Interviewer: The target is acyl carrier protein from Actinomycetes, perhaps a single domain of it: ATTPVPLPAQSTDDTGTPWRDALAGLPPAERRHRVMDLVRLRTATVLGHSDPAAIEPHRGFTALGFDSLASVRLRTALAETTGLTLPSSVVFDHPDPAALTDYLVTRLDGAHAPARP
The starting design is a nanobody, numbered sequentially along the chain shown: QVQLVESGGGLVQAGGSLRLSCAASGSISSIGDIGWYRQAPGKERELVAAISLSGGRPYYADSVKGRFTISRDNAKNTVYLQMNSLKPEDTAVYYCAAFDLLTGRYYWGQGTQVTVSS

Predicted structure:
Amino acid sequence: ATTPVPLPAQSTDDTGTPWRDALAGLPPAERRHRVMDLVRLRTATVLGHSDPAAIEPHRGFTALGFDSLASVRLRTALAETTGLTLPSSVVFDHPDPAALTDYLVTRLDGAHAPARP
Amino acid sequence: QVQLVESGGGLVQAGGSLRLSCAASGSISSIGDIGWYRQAPGKERELVAAISLSGGRPYYADSVKGRFTISRDNAKNTVYLQMNSLKPEDTAVYYCAAFDLLTGRYYWGQGTQVTVSS
């Protein structure tokens, strides 16, 4: 069987994704700030909170009340929003919003991190 | 949906100043950043400045640093671009754009013309 390599390059998790385009040309702190806002918004949504500001960046997901289902829901929402393919363990591997933000920024920057001015 | 209305463009001599406004309306709860882009005739649209609605430091393109200042009035959901020491090279249509955190897409205004005469 052949391996269809070109299809991932045409998906929303490659160079054409709105998130990757939105990060183009921004300094690292501005890129991180946008991704932190997304992570807090999606975390609040999974927990049924109305205010993303209630999601403290360094408070662990377990302390926020995450179980396995909440972790899957967060991963799924972030993958859908960013177009990234995320490991099933991503919330475990990056156990608070700040750590998860740093990981996502790295993933999004890989396609759009050209030579800096 | 979000709607953006730009205003404040016009004709000004080199060295002069203009202040652009971008009024946002509609469902803004998922908007992370609002920024200004410009497009001169025959050129690509380029990001000039951006500001986060949740705070943080503004972004500026190198070509405008020290001359342009972006600011925000949270009570009016309005973003301003103060453009000082204008140069003929700043002549362009200026567009306001809002980034939607949930979709990862931008909403665009209709643009306002800025013309800087020598």
Everything said here about structure or binding is a computed prediction, not a laboratory measurement.

Interviewer: The first step is F99I. What does the old residue do, and what follows?

Designer: Phe99 sits in CDR3 and packs against the target's Trp19, Ala22 and Arg34. With isoleucine there, the design is predicted to bind much more weakly, so the starting design stays the template. The model no longer settles on a placement it trusts, which leaves no new contacts to read. Isoleucine is still greasy but has no aromatic ring, and that loss probably matters beside Trp19 and Arg34.

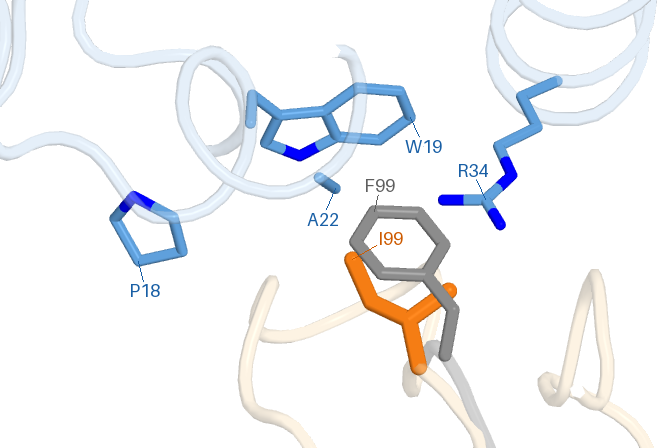
F99I, with the old side chain in gray, the new one in orange, and the target's Pro18, Trp19, Ala22 and Arg34 in blue; the variant is laid onto the earlier design's pose. Dashes in these pictures mark polar contacts in a single prediction; the description keeps to bonds found in a majority of the models.

Interviewer: The second step pairs F99V with L102Y, both in CDR3. What is at stake?

Designer: Phe99 has the contacts just described, while Leu102 packs on the target's Leu41 and Arg42. The pair is predicted to be strongly deleterious, and the template is unchanged. Again the binder has no reliable predicted position. Valine is smaller than phenylalanine and not aromatic, so it may fail much as isoleucine does, but this step cannot say how much L102Y adds to the damage.

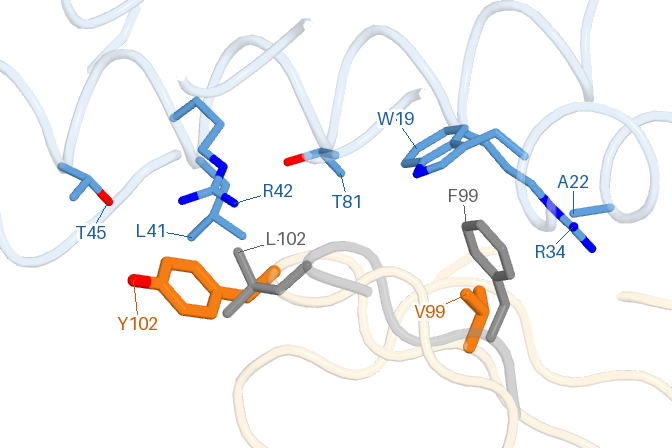
F99V and L102Y, laid onto the earlier design's pose, with the target's Trp19, Ala22, Arg34, Leu41, Arg42, Thr45 and Thr81.

Interviewer: Now CDR2, with Y59S. That gives up a large aromatic side chain for a very small one.

Designer: Tyr59 packs on the target's Pro27 and Glu30. The serine version is expected to be a stronger binder, and it becomes the new template. Ser59 makes a hydrogen bond to Glu30 in place of the broader packing. Elsewhere, the binder's Arg105 stops packing on the target's Pro18. A small polar side chain suits an acidic neighbour, but the contacts alone do not clearly explain why losing so much surface should help.

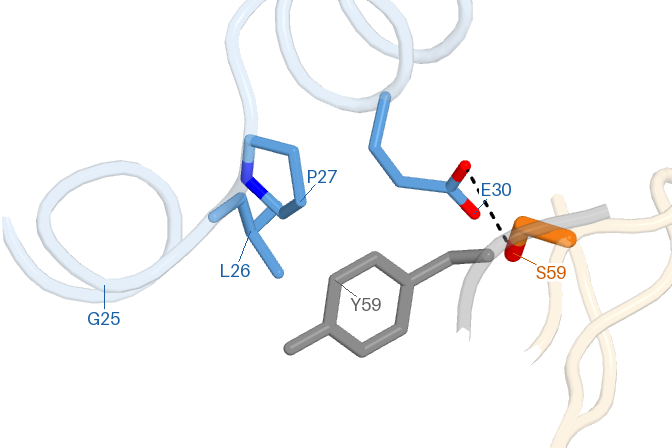
Y59S, with the target's Gly25, Leu26, Pro27 and Glu30.

Interviewer: The next step returns to position 99 with F99W. This time the ring is kept and enlarged.

Designer: Phe99 still packs on Trp19, Ala22 and Arg34 of the target. Tryptophan there is predicted to weaken binding greatly, so the template keeps its phenylalanine. The model offers no dependable pose. Taken with the isoleucine result, this suggests that an aromatic ring is not enough by itself, and that the larger tryptophan may be too big for the space phenylalanine fills.

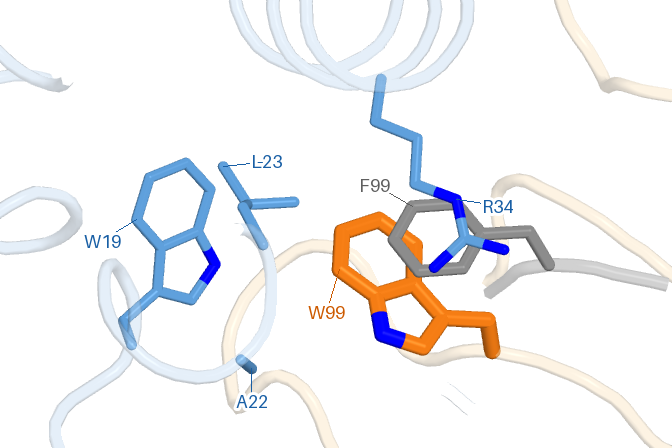
F99W, with the target's Trp19, Ala22, Leu23 and Arg34.

Interviewer: What about L102P, which changes the neighbouring CDR3 leucine on its own?

Designer: Leu102 packs on the target's Leu41 and Arg42. With proline, the design is expected to be a far weaker binder, and the template stands. No trustworthy arrangement of the two proteins emerges. Proline has a smaller side chain and also stiffens the backbone, so either the lost greasy surface or a disturbed loop could be to blame.

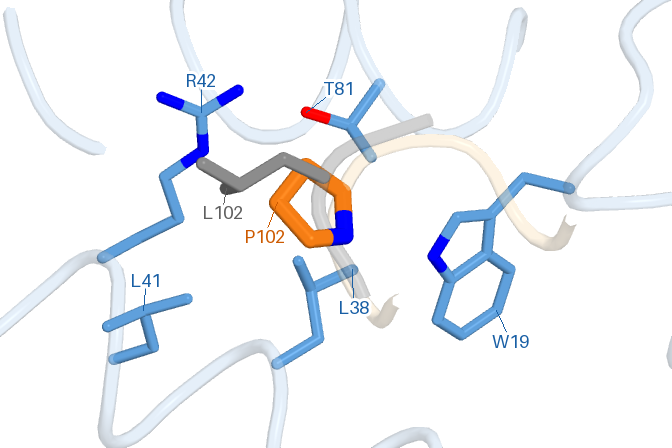
L102P, laid onto the earlier design's pose, with the target's Trp19, Leu38, Leu41, Arg42 and Thr81.

Interviewer: L101M looks gentler, one greasy residue for another.

Designer: It does. In the template, the CDR3 residue Leu101 packs on the target's Asp37, Leu38 and Leu41, and its backbone makes a hydrogen bond to Trp19. Even so, the mutation is predicted to be severely deleterious, and it is not carried forward. The predicted complex loses its definition. Methionine is also hydrophobic and of similar size, so the contacts do not explain the scale of the drop. A difference in shape is one possibility.

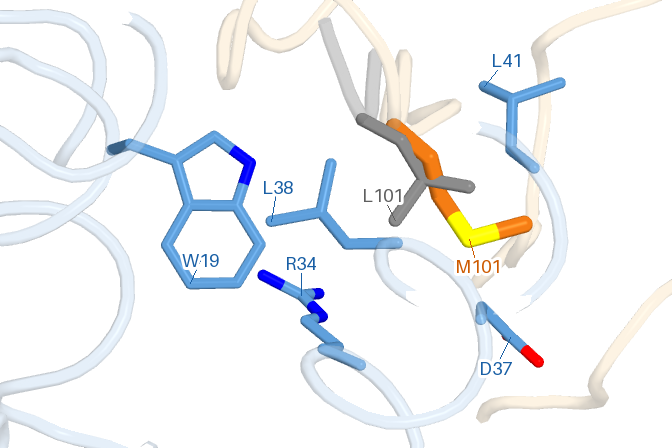
L101M, laid onto the earlier design's pose, with the target's Trp19, Arg34, Asp37, Leu38 and Leu41.

Interviewer: Back to CDR2 for S54F. Here a small polar residue gives way to a large aromatic one.

Designer: Ser54 makes a hydrogen bond to the target's Asp37. Replacing it is predicted to strengthen binding, and Phe54 enters the template. The new side chain packs on Asp37, Leu41 and Pro52. The likely reason is that the phenylalanine covers greasy surface on Leu41 and Pro52 that serine is too small to use, which more than makes up for the lost hydrogen bond.

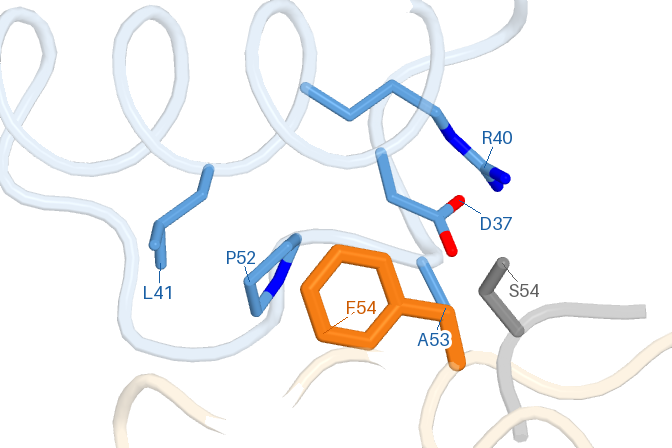
S54F, with the target's Asp37, Arg40, Leu41, Pro52 and Ala53.

Interviewer: P58T is also in CDR2. Does that residue touch the target at all?

Designer: Not in any lasting way. Pro58 has no steady contact with the target, and neither does the threonine that replaces it. The mutation is predicted to be neutral, so the template remains as it is. The binder's neighbouring Arg57 does pick up packing on the target's His33, but with no visible gain. A side chain that stays clear of the target has little direct influence, which fits the result.

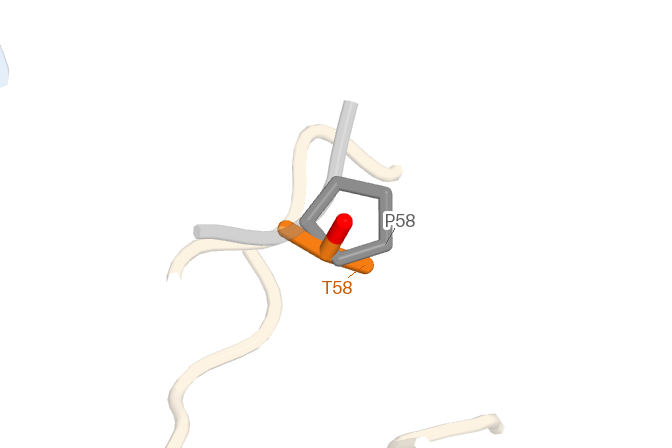
P58T, where no target residue is close enough to be drawn.

Interviewer: And S30N, in CDR1?

Designer: Ser30 only grazes the target's Leu41. The asparagine version is expected to bind about as well as the template, which is therefore kept. Asn30 makes the same fleeting contact. Both side chains are polar and sit beside a greasy leucine, so neither seems to have much to offer there.

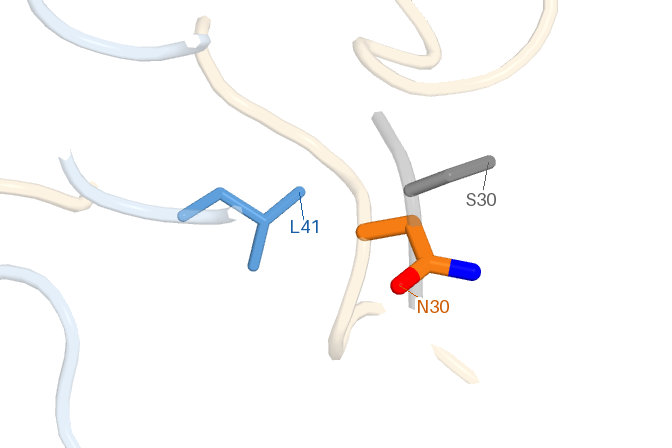
S30N, with the target's Leu41.

Interviewer: The next step changes two adjacent CDR3 tyrosines at once, Y106L and Y107M. What do they contribute beforehand?

Designer: Tyr106 looks busy. Its side chain hydrogen-bonds to the backbone of the target's Ala22 and to Arg34, and it packs on Ala22 as well. Tyr107 has no steady contact.

Interviewer: So a well-connected residue is being given up. How does the pair fare?

Designer: It is predicted to be beneficial, and both mutations join the template. Leu106 has only slight contact with Arg34, and Met107 has no steady contact. Meanwhile the binder's Leu101 gains packing on the target's Trp19. That gain may help offset the lost hydrogen bonds, but the two mutations are never separated, so neither can be given the credit.

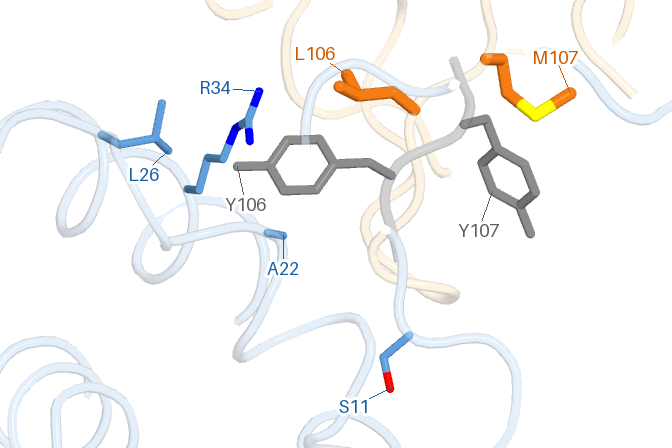
Y106L and Y107M, with the target's Ser11, Ala22, Leu26 and Arg34.

Interviewer: Now D33G in CDR1 comes together with F54K in CDR2.

Designer: Asp33 forms a salt bridge with the target's Arg34. Phe54 now packs on Asp37, Arg40, Leu41 and Pro52. The double mutant is predicted to bind far more weakly, and the template is retained. No confident complex is modelled. Glycine cannot supply the negative charge that pairs with Arg34, and lysine replaces a greasy ring with a charged chain. Either loss could hurt, and the step does not tell them apart.

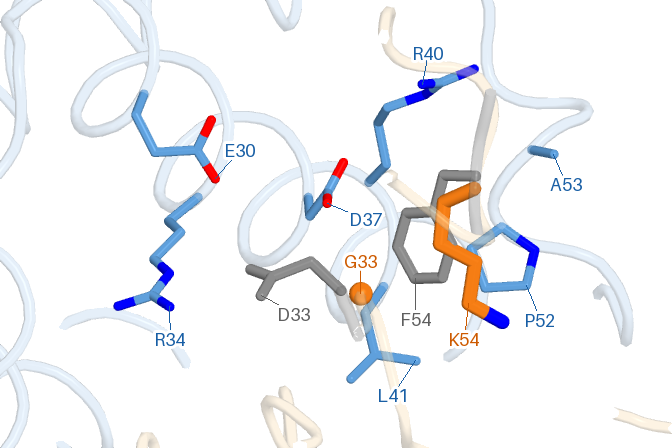
D33G and F54K, laid onto the earlier design's pose, with the target's Glu30, Arg34, Asp37, Arg40, Leu41, Pro52 and Ala53.

Interviewer: S59Y puts the original tyrosine back at position 59. Does that undo the earlier gain?

Designer: Ser59 has its hydrogen bond to the target's Glu30 to lose. Yet the reversal is predicted to bind more tightly, and Tyr59 returns to the template. It packs on Pro27 and Glu30 once more, and the binder's Asp33 gains packing on Arg34. Since the opposite change also helps earlier, the better residue seems to depend on the rest of the interface, which by now includes Phe54, Leu106 and Met107. The contacts do not show which of these matters.

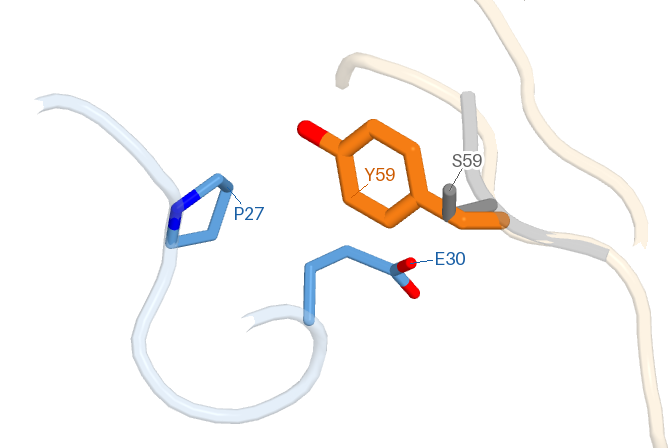
S59Y, with the target's Pro27 and Glu30.

Interviewer: Then F54P in CDR2 is combined with G104S in CDR3.

Designer: Phe54 packs on the target's Asp37, Arg40, Leu41 and Pro52, whereas Gly104 has only light contact with Pro18, Trp19 and Ala22. Together the mutations are expected to give a much weaker binder, so neither is kept. The model cannot place the variant with confidence. Proline is smaller than phenylalanine and has no aromatic ring, so lost packing at 54 is a plausible cause, though G104S may contribute.

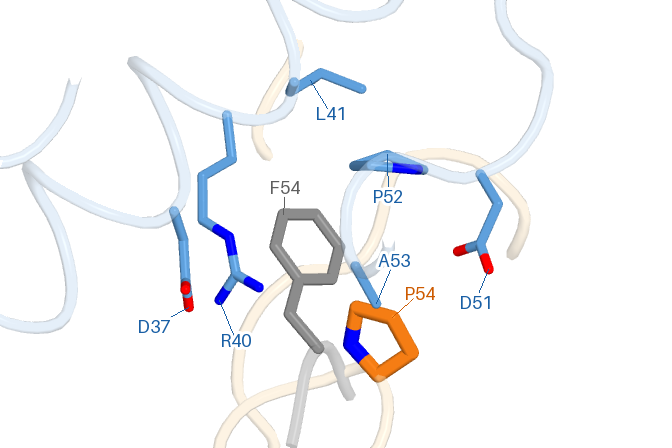
F54P, laid onto the earlier design's pose, with the target's Asp37, Arg40, Leu41, Asp51, Pro52 and Ala53.

Interviewer: G32D and S52D add two acidic residues, one in CDR1 and one in CDR2. What do they face?

Designer: Gly32 lightly touches the target's Asp37, and Ser52 makes a hydrogen bond to that same residue. The pair is predicted to weaken binding severely, leaving the template in place. The modelled interface is no longer well defined. Two new negative charges near Asp37 probably repel it, although the step does not show whether one alone would do the harm.

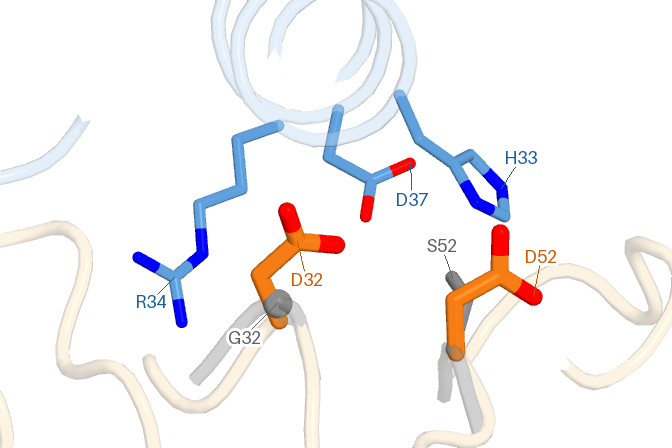
G32D and S52D, laid onto the earlier design's pose, with the target's His33, Arg34 and Asp37.

Interviewer: S52H with Y59K takes a different line at position 52, and both residues are in CDR2.

Designer: Ser52 has its hydrogen bond to the target's Asp37, and Tyr59 packs on Pro27 and Glu30. The exchange is predicted to be neutral, so the template is not replaced. His52 makes a hydrogen bond to Glu30 and packs on His33, while Lys59 packs on Glu30. Phe54 adds a backbone hydrogen bond to Arg40, but Asp33 loses its packing on Arg34, and the binder's Tyr37 loses a hydrogen bond to Arg34. Gains and losses appear to balance.

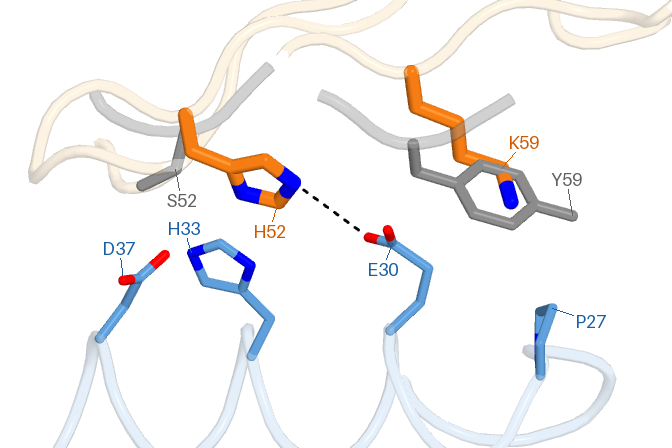
S52H and Y59K, with the target's Pro27, Glu30, His33 and Asp37.

Interviewer: And L106D, which puts a charge where the leucine does so little?

Designer: Leu106 barely reaches the target's Arg34. Aspartate makes no clear difference to predicted binding, and the template keeps its leucine. Asp106 does form a salt bridge with Arg34, as opposite charges should, but Tyr37 loses its hydrogen bond to the same arginine. One polar contact seems to be traded for another.

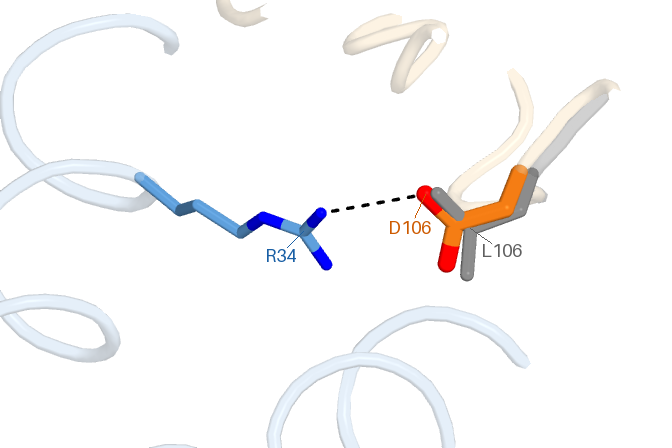
L106D, with the target's Arg34.

Interviewer: Which design stands as the best overall?

Designer: The template that includes S59Y. Compared with the starting design it carries S54F, Y106L and Y107M, with Tyr59 back in its original place, and it is predicted to bind far more tightly than the start. Its sequence is: QVQLVESGGGLVQAGGSLRLSCAASGSISSIGDIGWYRQAPGKERELVAAISLFGGRPYYADSVKGRFTISRDNAKNTVYLQMNSLKPEDTAVYYCAAFDLLTGRLMWGQGTQVTVSS

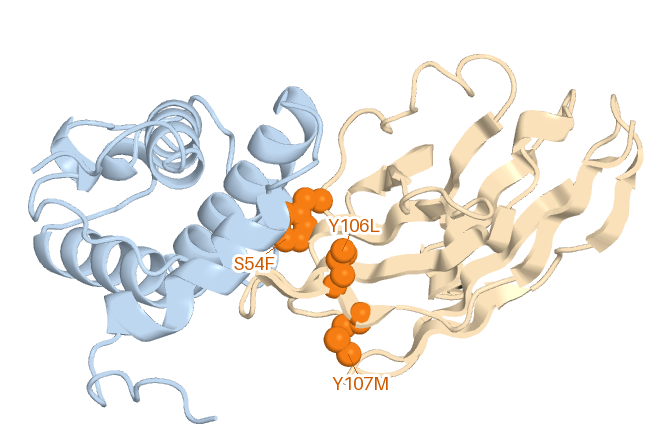
The whole final complex, with the target in pale blue, the binder in pale orange, and the side chains that differ from the start as orange spheres.

Interviewer: What, then, does this target want from a binder?

Designer: The predictions favor a greasy core from CDR3. Position 99 calls for phenylalanine, against Trp19, Ala22 and Arg34 of the target: isoleucine and tryptophan each fail alone, and valine fails in a pair. Leucine is favored at 101, where even methionine is poorly tolerated, and at 102, where proline fails alone and tyrosine fails alongside F99V.

In CDR2, a large aromatic residue at 54 is favored over serine, because it can cover Leu41 and Pro52. Lysine and proline there both appear in failing pairs, so the case against them is suggestive, not settled. Position 59 is adaptable: serine and tyrosine each help in different surroundings, and lysine is tolerated alongside S52H.

Charge needs care. Asp33 is worth keeping for its salt bridge with Arg34, though its loss is tested only together with F54K. Extra acids at 32 and 52, near Asp37, are best avoided as a pair. At 106, leucine and aspartate are predicted to do equally well, so a new salt bridge is no guarantee of a gain. Positions 30 and 58 offer little leverage in the changes tried.